The target is NrdR, a bacterial transcriptional repressor of ribonucleotide reductase genes. The site is mostly helical, with a hydrophobic patch bordered by charged side chains and loops.

Target sequence: MATPLIVKSSGERQDFNRDKLMRGIRVSCGKRPIASADIDRLVDRVEAHLQSLGQDEVSSRVVGDMVVEELKRLDPIAYVRYAIVYLGLDDLESVRAEIDVLLSEQSQRAALRASPPESIEPLEET

Starting design, a 65-residue minibinder: NLTPGDIHLFKIVEMLLKEPDPKKGKKKFDAFLKKVAPDTDEDDLIFFNKLLKIYLRVQARKAAQ

Predicted complex (target, then binder):
Amino acid sequence: MATPLIVKSSGERQDFNRDKLMRGIRVSCGKRPIASADIDRLVDRVEAHLQSLGQDEVSSRVVGDMVVEELKRLDPIAYVRYAIVYLGLDDLESVRAEIDVLLSEQSQRAALRASPPESIEPLEET
Amino acid sequence: NLTPGDIHLFKIVEMLLKEPDPKKGKKKFDAFLKKVAPDTDEDDLIFFNKLLKIYLRVQARKAAQ
């Protein structure tokens, strides 16, 4: 079963290029603790999903949506980095909520590290 | 766990999403980048500049509507 042609936002049509997709994902994941094998399996699932559509052409948005959904499960930070490039700022409102959650968790961890052990007890005073 | 580059990226996104004026947005971006660039690796700097280009393209598209 063949993969569909990928229609870019410019209207250009390209064959599905597994290696190109792999490179784009690895750039987004470069500093994240994600195994190379997990990225390989992610791309395999995207390719299989594209083959299962039975369509001659799909938009590059369809490919990007599949990748984003998979990355969110693997590493939400890698997901955000990839989504920024793929979605553009007009489409980033859902990613913004995830960014706010991640930043909030970082502040909570920093606050806990800065508190001396005896300060943990002040919760009882309120 | 967020790296410093991740935190800087997220601050840039929130700053640019709140700024509809591309000239003000670029000015804020340049000031922020100048402050953090000495402690930011080259791959993150490339990524931040790519984000600015996306922002400017989006704002230009909105101005044309």
């Amino acid at each position: 079963m063949a993969t569909p042609l990928i229609v870019k936002s410019s209207g250009e049509r390209q064959d599905f290029n597994r290696d190109k997709l792999m490179r784009g994902i690895r750039v987004s994941c470069g500093k994240r603790p994600i195994a190379s094998a997990d990225i390989d399996r992610l791309v395999d699932r995207v390719e299989a999903h594209l083959q299962s559509l039975g369509q001659d052409e799909v938009s590059s948005r369809v490919v990007g949506d599949m990748v984003v959904e998979e990355l969110k499960r693997l590493d939400p930070i890698a997901y955000v980095r990839y989504a920024i490039v793929y979605l553009g700022l007009d489409d980033l409102e859902s990613v913004r909520a995830e960014i706010d959650v991640l930043l909030s968790e970082q502040s909570q961890r920093a606050a806990l590290r800065a508190s001396p052990p005896e300060s943990i007890e002040p919760l009882e005073e309120t | 766990n967020l790296t410093p580059g991740d935190i800087h990226l997220f601050k840039i996104v929130e700053m640019l999403l709140k700024e509809p004026d591309p000239k003000k947005g670029k000015k804020k971006f340049d000031a922020f980048l100048k402050k953090v660039a000495p402690d930011t690796d080259e791959d993150d700097l490339i990524f931040f500049n790519k984000l600015l280009k996306i922002y400017l393209r989006v704002q230009a598209r909105k101005a044309a509507q």

At the start, the binder's first helix lies against target Ile84, Ile99, Leu102 and Leu103, and its third helix covers target Val85 and the loop around Leu89. Binder aspartates pair with target Lys31, Arg32 and Arg81. All structures and outcomes here come from a model's predictions, and none is measured in a lab. Every swap is made in the binder, starting from the running best.

## Design 1: position 50

What happens on changing lysine 50 to glutamate, in the third helix?

Result: Predicted binding is improved, and this becomes the running best. The lysine lies against target Val85, while the glutamate touches Ile84 too. Binder Leu16 picks up target Leu92, and binder Ile54 and Val58 reach target Asp91, although binder Arg61 loses its salt bridge. Glu50 forms no salt bridge itself, so the benefit may come from how the helices settle.

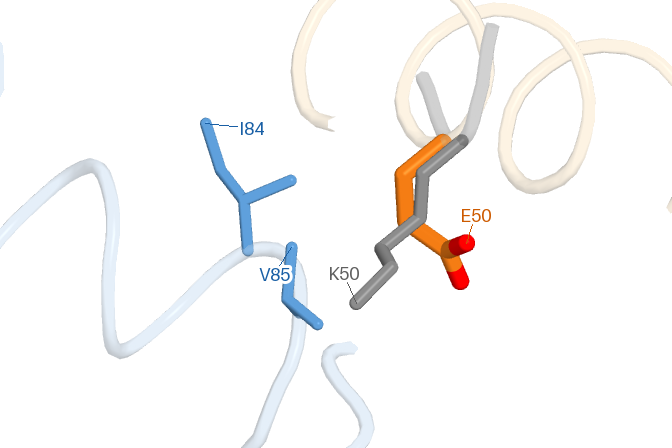
Lysine 50 to glutamate beside target Ile84 and Val85, with the old side chain gray, the new one orange and the target's residues blue. These views use one predicted model apiece and draw its polar contacts as dashes; some don't hold up in repeat predictions, and the text doesn't count them.

## Design 2: position 54

One turn along, what does isoleucine 54 to valine do?

Result: It reduces predicted binding. Isoleucine rests on target Asp91 and Leu92, whereas valine meets Gly88 and Leu89 in a shifted pose. The binder's first helix also loses contacts around target Leu92 and Arg96. Isoleucine's extra carbon may help hold both helices in place.

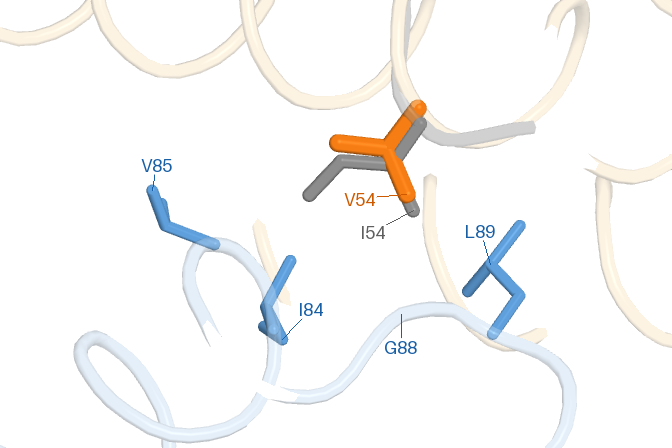
Isoleucine 54 to valine, with target Ile84, Val85, Gly88 and Leu89.

## Design 3: position 51

How does leucine 51 to lysine fare in the same helix?

Result: Predicted binding is sharply reduced. Both side chains touch target Ile84, though binder Glu50 now loses that contact. The likely cost is placing a charge against a hydrophobic surface, where it gives up water without gaining a partner.

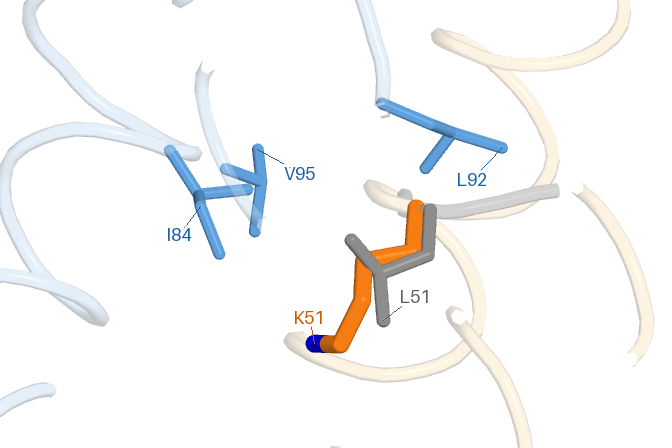
Leucine 51 to lysine, with target Ile84, Leu92 and Val95.

## Design 4: positions 2 and 10

What about leucine 2 to alanine in the opening loop, with phenylalanine 10 to methionine in the first helix?

Result: There is a large reduction in predicted binding. Alanine only grazes target Ile77, which the leucine covers. Phenylalanine spans target Ile99, Leu102 and Leu103, but methionine keeps only Ile99. Both swaps remove hydrophobic contact, so either could be responsible.

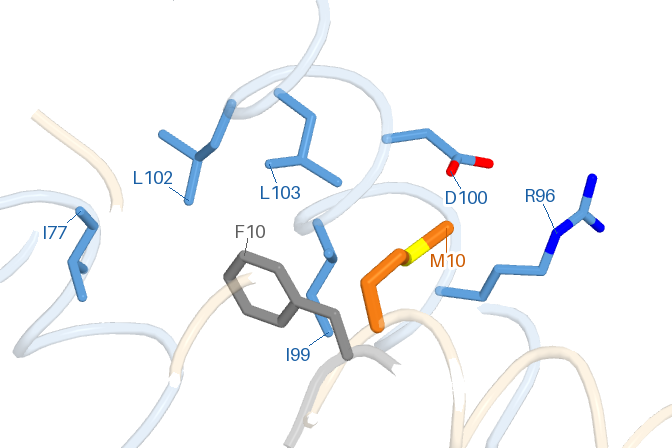
Phenylalanine 10 to methionine, with target Ile99, Leu102, Leu103 and their neighbors.

## Design 5: positions 30 and 43

What follows from aspartate 30 to glutamate in the second helix, plus aspartate 43 to asparagine in the third?

Result: The pair improves predicted binding and is carried forward. Binder position 30 has no lasting contact with the target in either form. Binder Asp43 only brushes target Val27, while asparagine hydrogen-bonds to that residue's backbone and to target Arg81. An amide can donate as well as accept hydrogen bonds, which makes this a plausible explanation, though neither swap is tested alone.

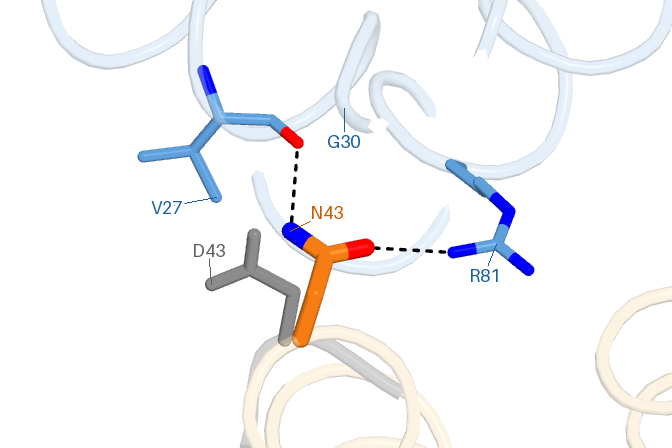
Aspartate 43 to asparagine, with target Val27, Gly30 and Arg81.

## Design 6: positions 13 and 47

Two swaps add hydroxyl groups: valine 13 to serine in the first helix and phenylalanine 47 to tyrosine in the third. What is their effect?

Result: Predicted binding is greatly reduced. Serine trades valine's packing against target Arg96 and Ile99 for a hydrogen bond to Arg96. Tyrosine keeps target Arg81 and Val85 but loses Val27 and Ser28, and the pose moves. The new hydrogen bond apparently cannot make up for the lost packing.

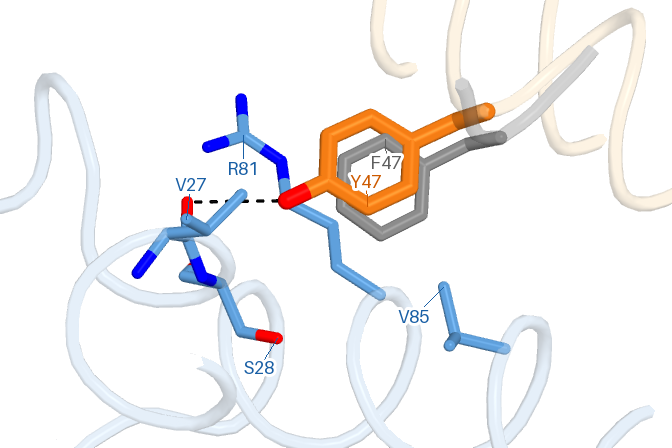
Phenylalanine 47 to tyrosine, with target Val27, Ser28, Arg81 and Val85.

## Design 7: positions 1 and 6

At the start of the chain, what do asparagine 1 to glutamate and aspartate 6 to glutamate bring?

Result: Together they reduce predicted binding. Binder residue 1 keeps its backbone hydrogen bond to target Arg32, and Glu6 keeps the salt bridges to target Arg32 and Arg81. Binder Glu50 slips off target Ile84, but the contacts offer no clear explanation.

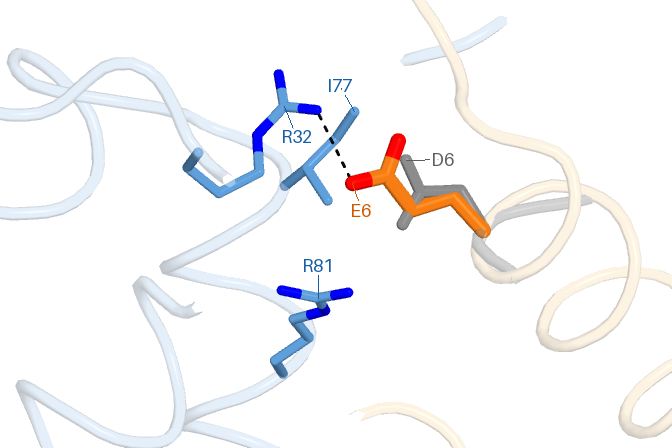
Aspartate 6 to glutamate, with target Arg32, Ile77 and Arg81.

## Design 8: position 17

Late in the first helix, what does leucine 17 to glutamine do?

Result: Predicted binding is essentially unchanged, so the running best stays. Leucine touches target Leu92, Glu93 and Arg96. Glutamine keeps only Arg96 but adds a hydrogen bond to it, which may offset the lost packing at this partly polar edge.

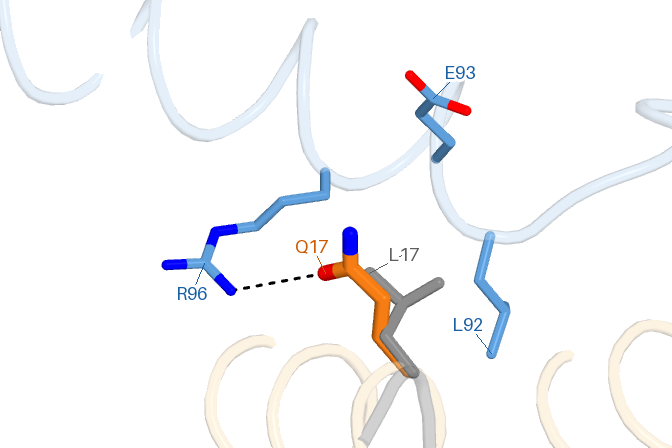
Leucine 17 to glutamine, with target Leu92, Glu93 and Arg96.

## Design 9: positions 10 and 50

How does the design respond to phenylalanine 10 to isoleucine together with glutamate 50 to phenylalanine?

Result: Predicted binding is reduced. Isoleucine keeps target Ile99 but no longer reaches Leu103, while Phe50 touches the same target Ile84 and Val85 as the glutamate. As in design 4, reach is lost at binder position 10, although a second swap again clouds the cause.

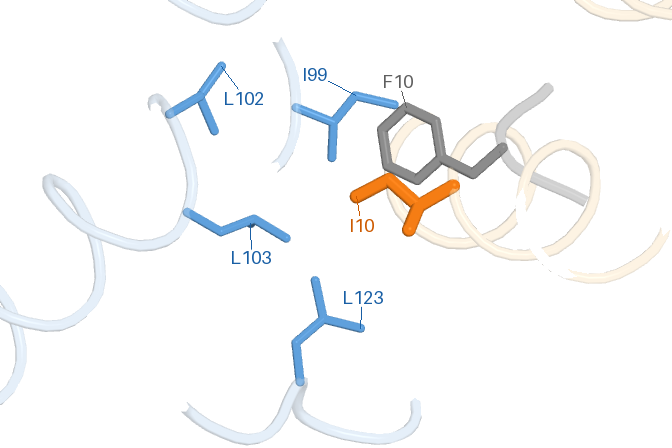
Phenylalanine 10 to isoleucine, with target Ile99, Leu102, Leu103 and Leu123.

## Design 10: positions 13 and 61

What comes of valine 13 to tyrosine, with arginine 61 to lysine late in the third helix?

Result: The outcome is reduced predicted binding. Tyrosine adds target Ile84 and Leu89 to valine's contacts, and lysine loses arginine's faint touch on target Asp90. The pose shifts, and binder Asp6 parts from target Arg32 and Ile77. The bulky ring may gain local contacts at the expense of the overall fit.

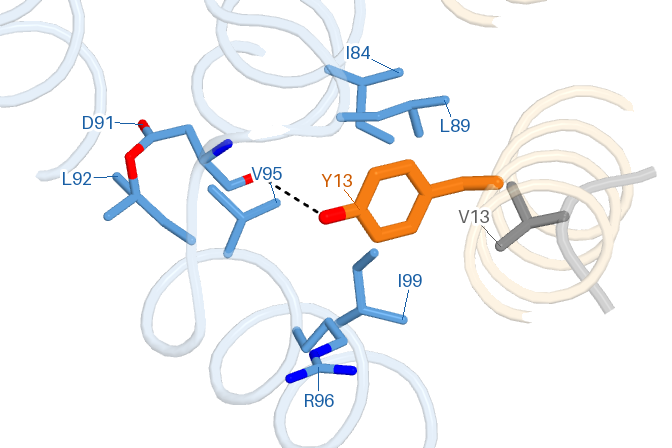
Valine 13 to tyrosine, with target Ile84, Leu89, Arg96, Ile99 and their neighbors.

## Design 11: position 1

What happens with asparagine 1 to alanine?

Result: Predicted binding holds steady, and the swap is not kept. The hydrogen bond to target Arg32 uses the binder's backbone, which alanine supplies just as well.

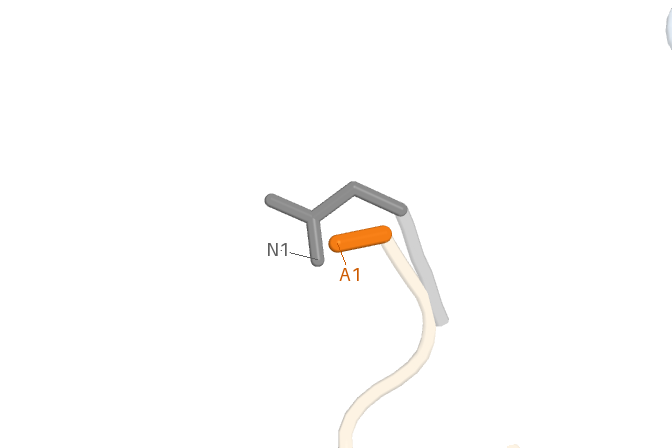
Asparagine 1 to alanine, with no target residue close enough to be drawn.

## Design 12: positions 2 and 47

What is the effect of leucine 2 to phenylalanine combined with phenylalanine 47 to glutamine?

Result: Predicted binding is improved, giving a new running best. Where leucine touches only target Ile77, Phe2 also reaches Leu102, Leu103 and Gln106. Gln47 gives up target Val27, Ser28 and Val85 but hydrogen-bonds to Arg81. Binder Asn43 exchanges its hydrogen bonds for packing on target Val27, and binder Asp44 loses target Lys31. A ring on the hydrophobic patch and an amide beside the arginine both make chemical sense, but their contributions cannot be separated.

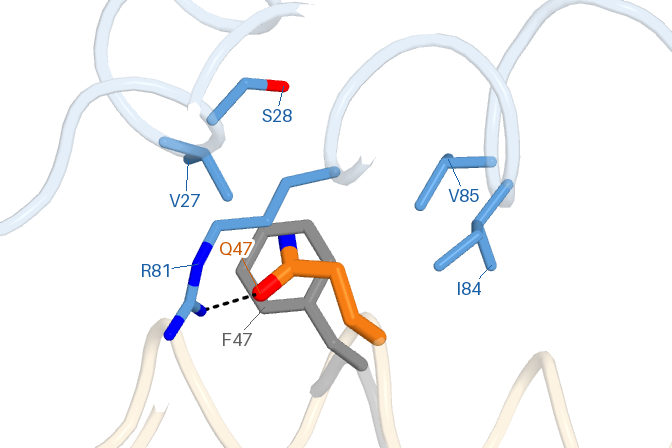
Phenylalanine 47 to glutamine, with target Val27, Ser28, Arg81, Ile84 and Val85.

## Design 13: positions 6 and 57

How does aspartate 6 to glutamate fare alongside arginine 57 to asparagine in the third helix?

Result: The pair reduces predicted binding steeply. Glu6 keeps its salt bridge to target Arg32 but loses Arg81, and binder Asn1 loses its hydrogen bond. Asn57 gives up only the arginine's slight contact with target Leu89. Together with design 7, this suggests that the shorter acid fits better at binder position 6, though glutamate is never tested alone.

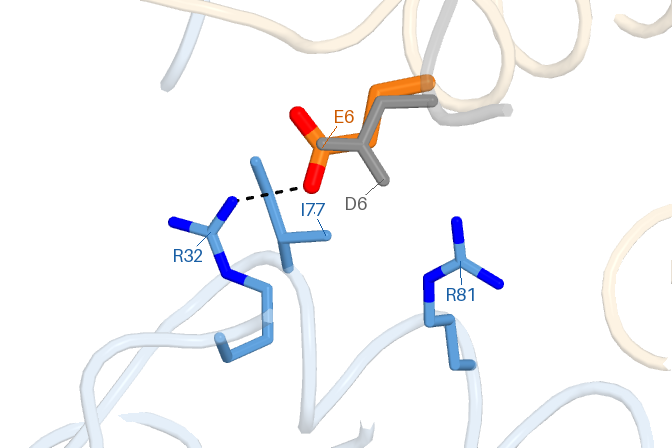
Aspartate 6 to glutamate, with target Arg32, Ile77 and Arg81.

## Design 14: positions 3 and 44

What do threonine 3 to serine in the opening loop and aspartate 44 to glutamate in the third helix achieve?

Result: They leave predicted binding about the same and are not carried forward. Either residue at binder position 3 only skims target Arg32 and Arg81. Glu44 keeps the salt bridge to target Arg81 and adds one to Lys31. Water competes for surface charges, which may explain why the extra pairing brings no clear gain.

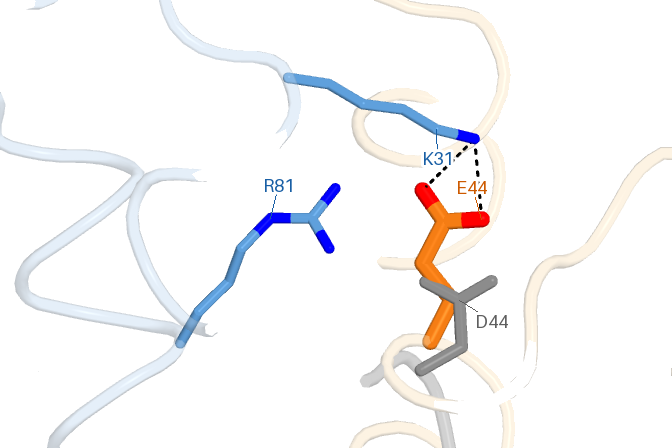
Aspartate 44 to glutamate, with target Lys31 and Arg81.

## Design 15: positions 16 and 17

In the first helix, what follows from leucine 16 to glycine and leucine 17 to phenylalanine?

Result: Predicted binding is severely reduced. Both leucines rest on target Leu92 in the running best, but the variant cannot be placed reliably, so its contacts are unknown. Glycine removes a side chain and tends to weaken helices, while phenylalanine may crowd the site.

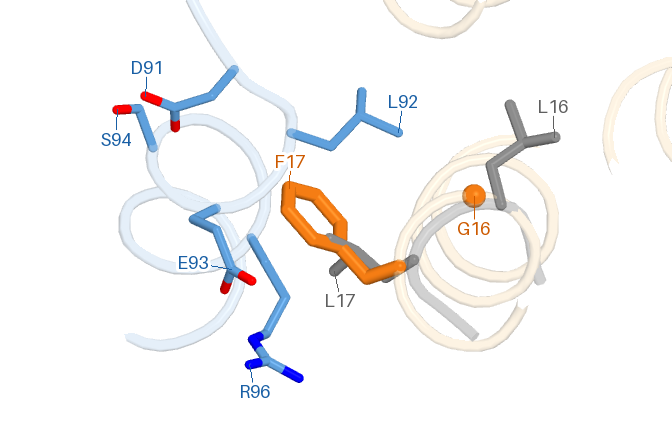
Leucine 16 to glycine and leucine 17 to phenylalanine, laid onto the earlier design's pose near target Leu92, Glu93 and Arg96.

## Design 16: positions 50 and 58

What about glutamate 50 to glutamine with valine 58 to glutamate, both in the third helix?

Result: Predicted binding shows no real change, and the running best stands. Gln50 retains target Ile84 and Val85, hinting that a negative charge is not essential there. Glu58 keeps valine's contact with target Asp91 and adds a hydrogen bond to the backbone of Leu92, a gain possibly offset by having two acids close together.

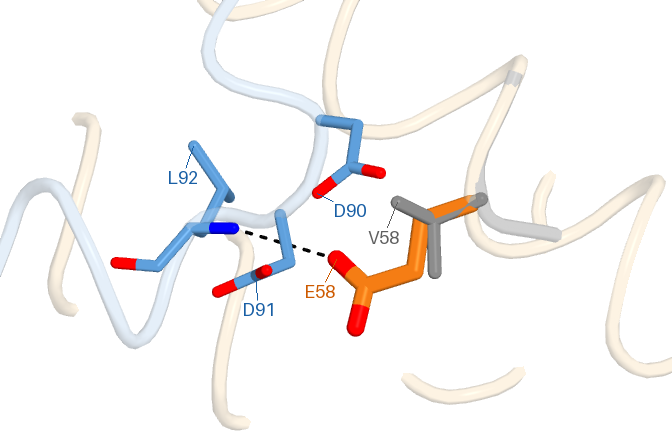
Valine 58 to glutamate, with target Asp90, Asp91 and Leu92.

## What this target wants

The overall best is design 12, whose predicted binding is much improved over the start, with a confidently modelled interface. It carries Phe2, Glu30, Asn43, Gln47 and Glu50.

Final sequence: NFTPGDIHLFKIVEMLLKEPDPKKGKKKFEAFLKKVAPDTDENDLIQFNELLKIYLRVQARKAAQ

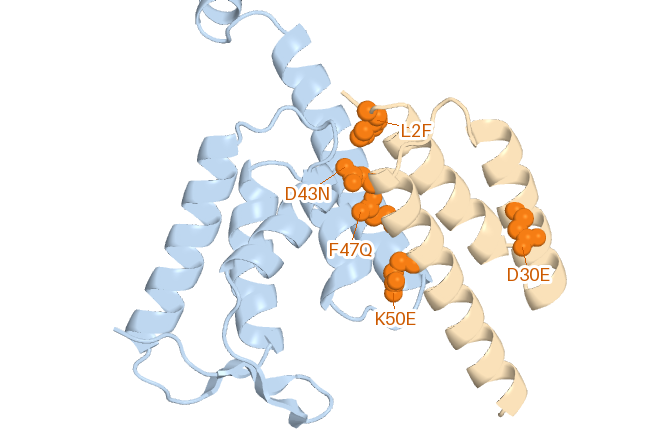
The final complex, with the target pale blue, the binder pale orange and the side chains that differ from the start as orange spheres.

The predictions favor broad hydrophobic coverage of target Ile77, Ile99, Leu102 and Leu103, supplied by phenylalanines at binder positions 2 and 10. They also favor aliphatic side chains at binder Val13, Leu16, Leu51 and Ile54, against target Ile84, Leu92 and Ile99. Around target Lys31, Arg32 and Arg81, the preferred design places acids and amides: binder Asp6, Asp41, Asp44 and Gln47, with Asn43 nearby. Glutamate or glutamine appears to suit binder position 50, while position 1 tolerates alanine and position 17 glutamine.

The clearest things to avoid in the binder, each tested alone, are lysine at 51 and the shorter valine at 54. Paired swaps also caution against shrinking positions 2 or 10, serine or tyrosine at 13, glutamate at 6, and glycine at 16 beside phenylalanine at 17. Added contacts alone do not ensure better predicted binding, especially when they come with a shifted pose.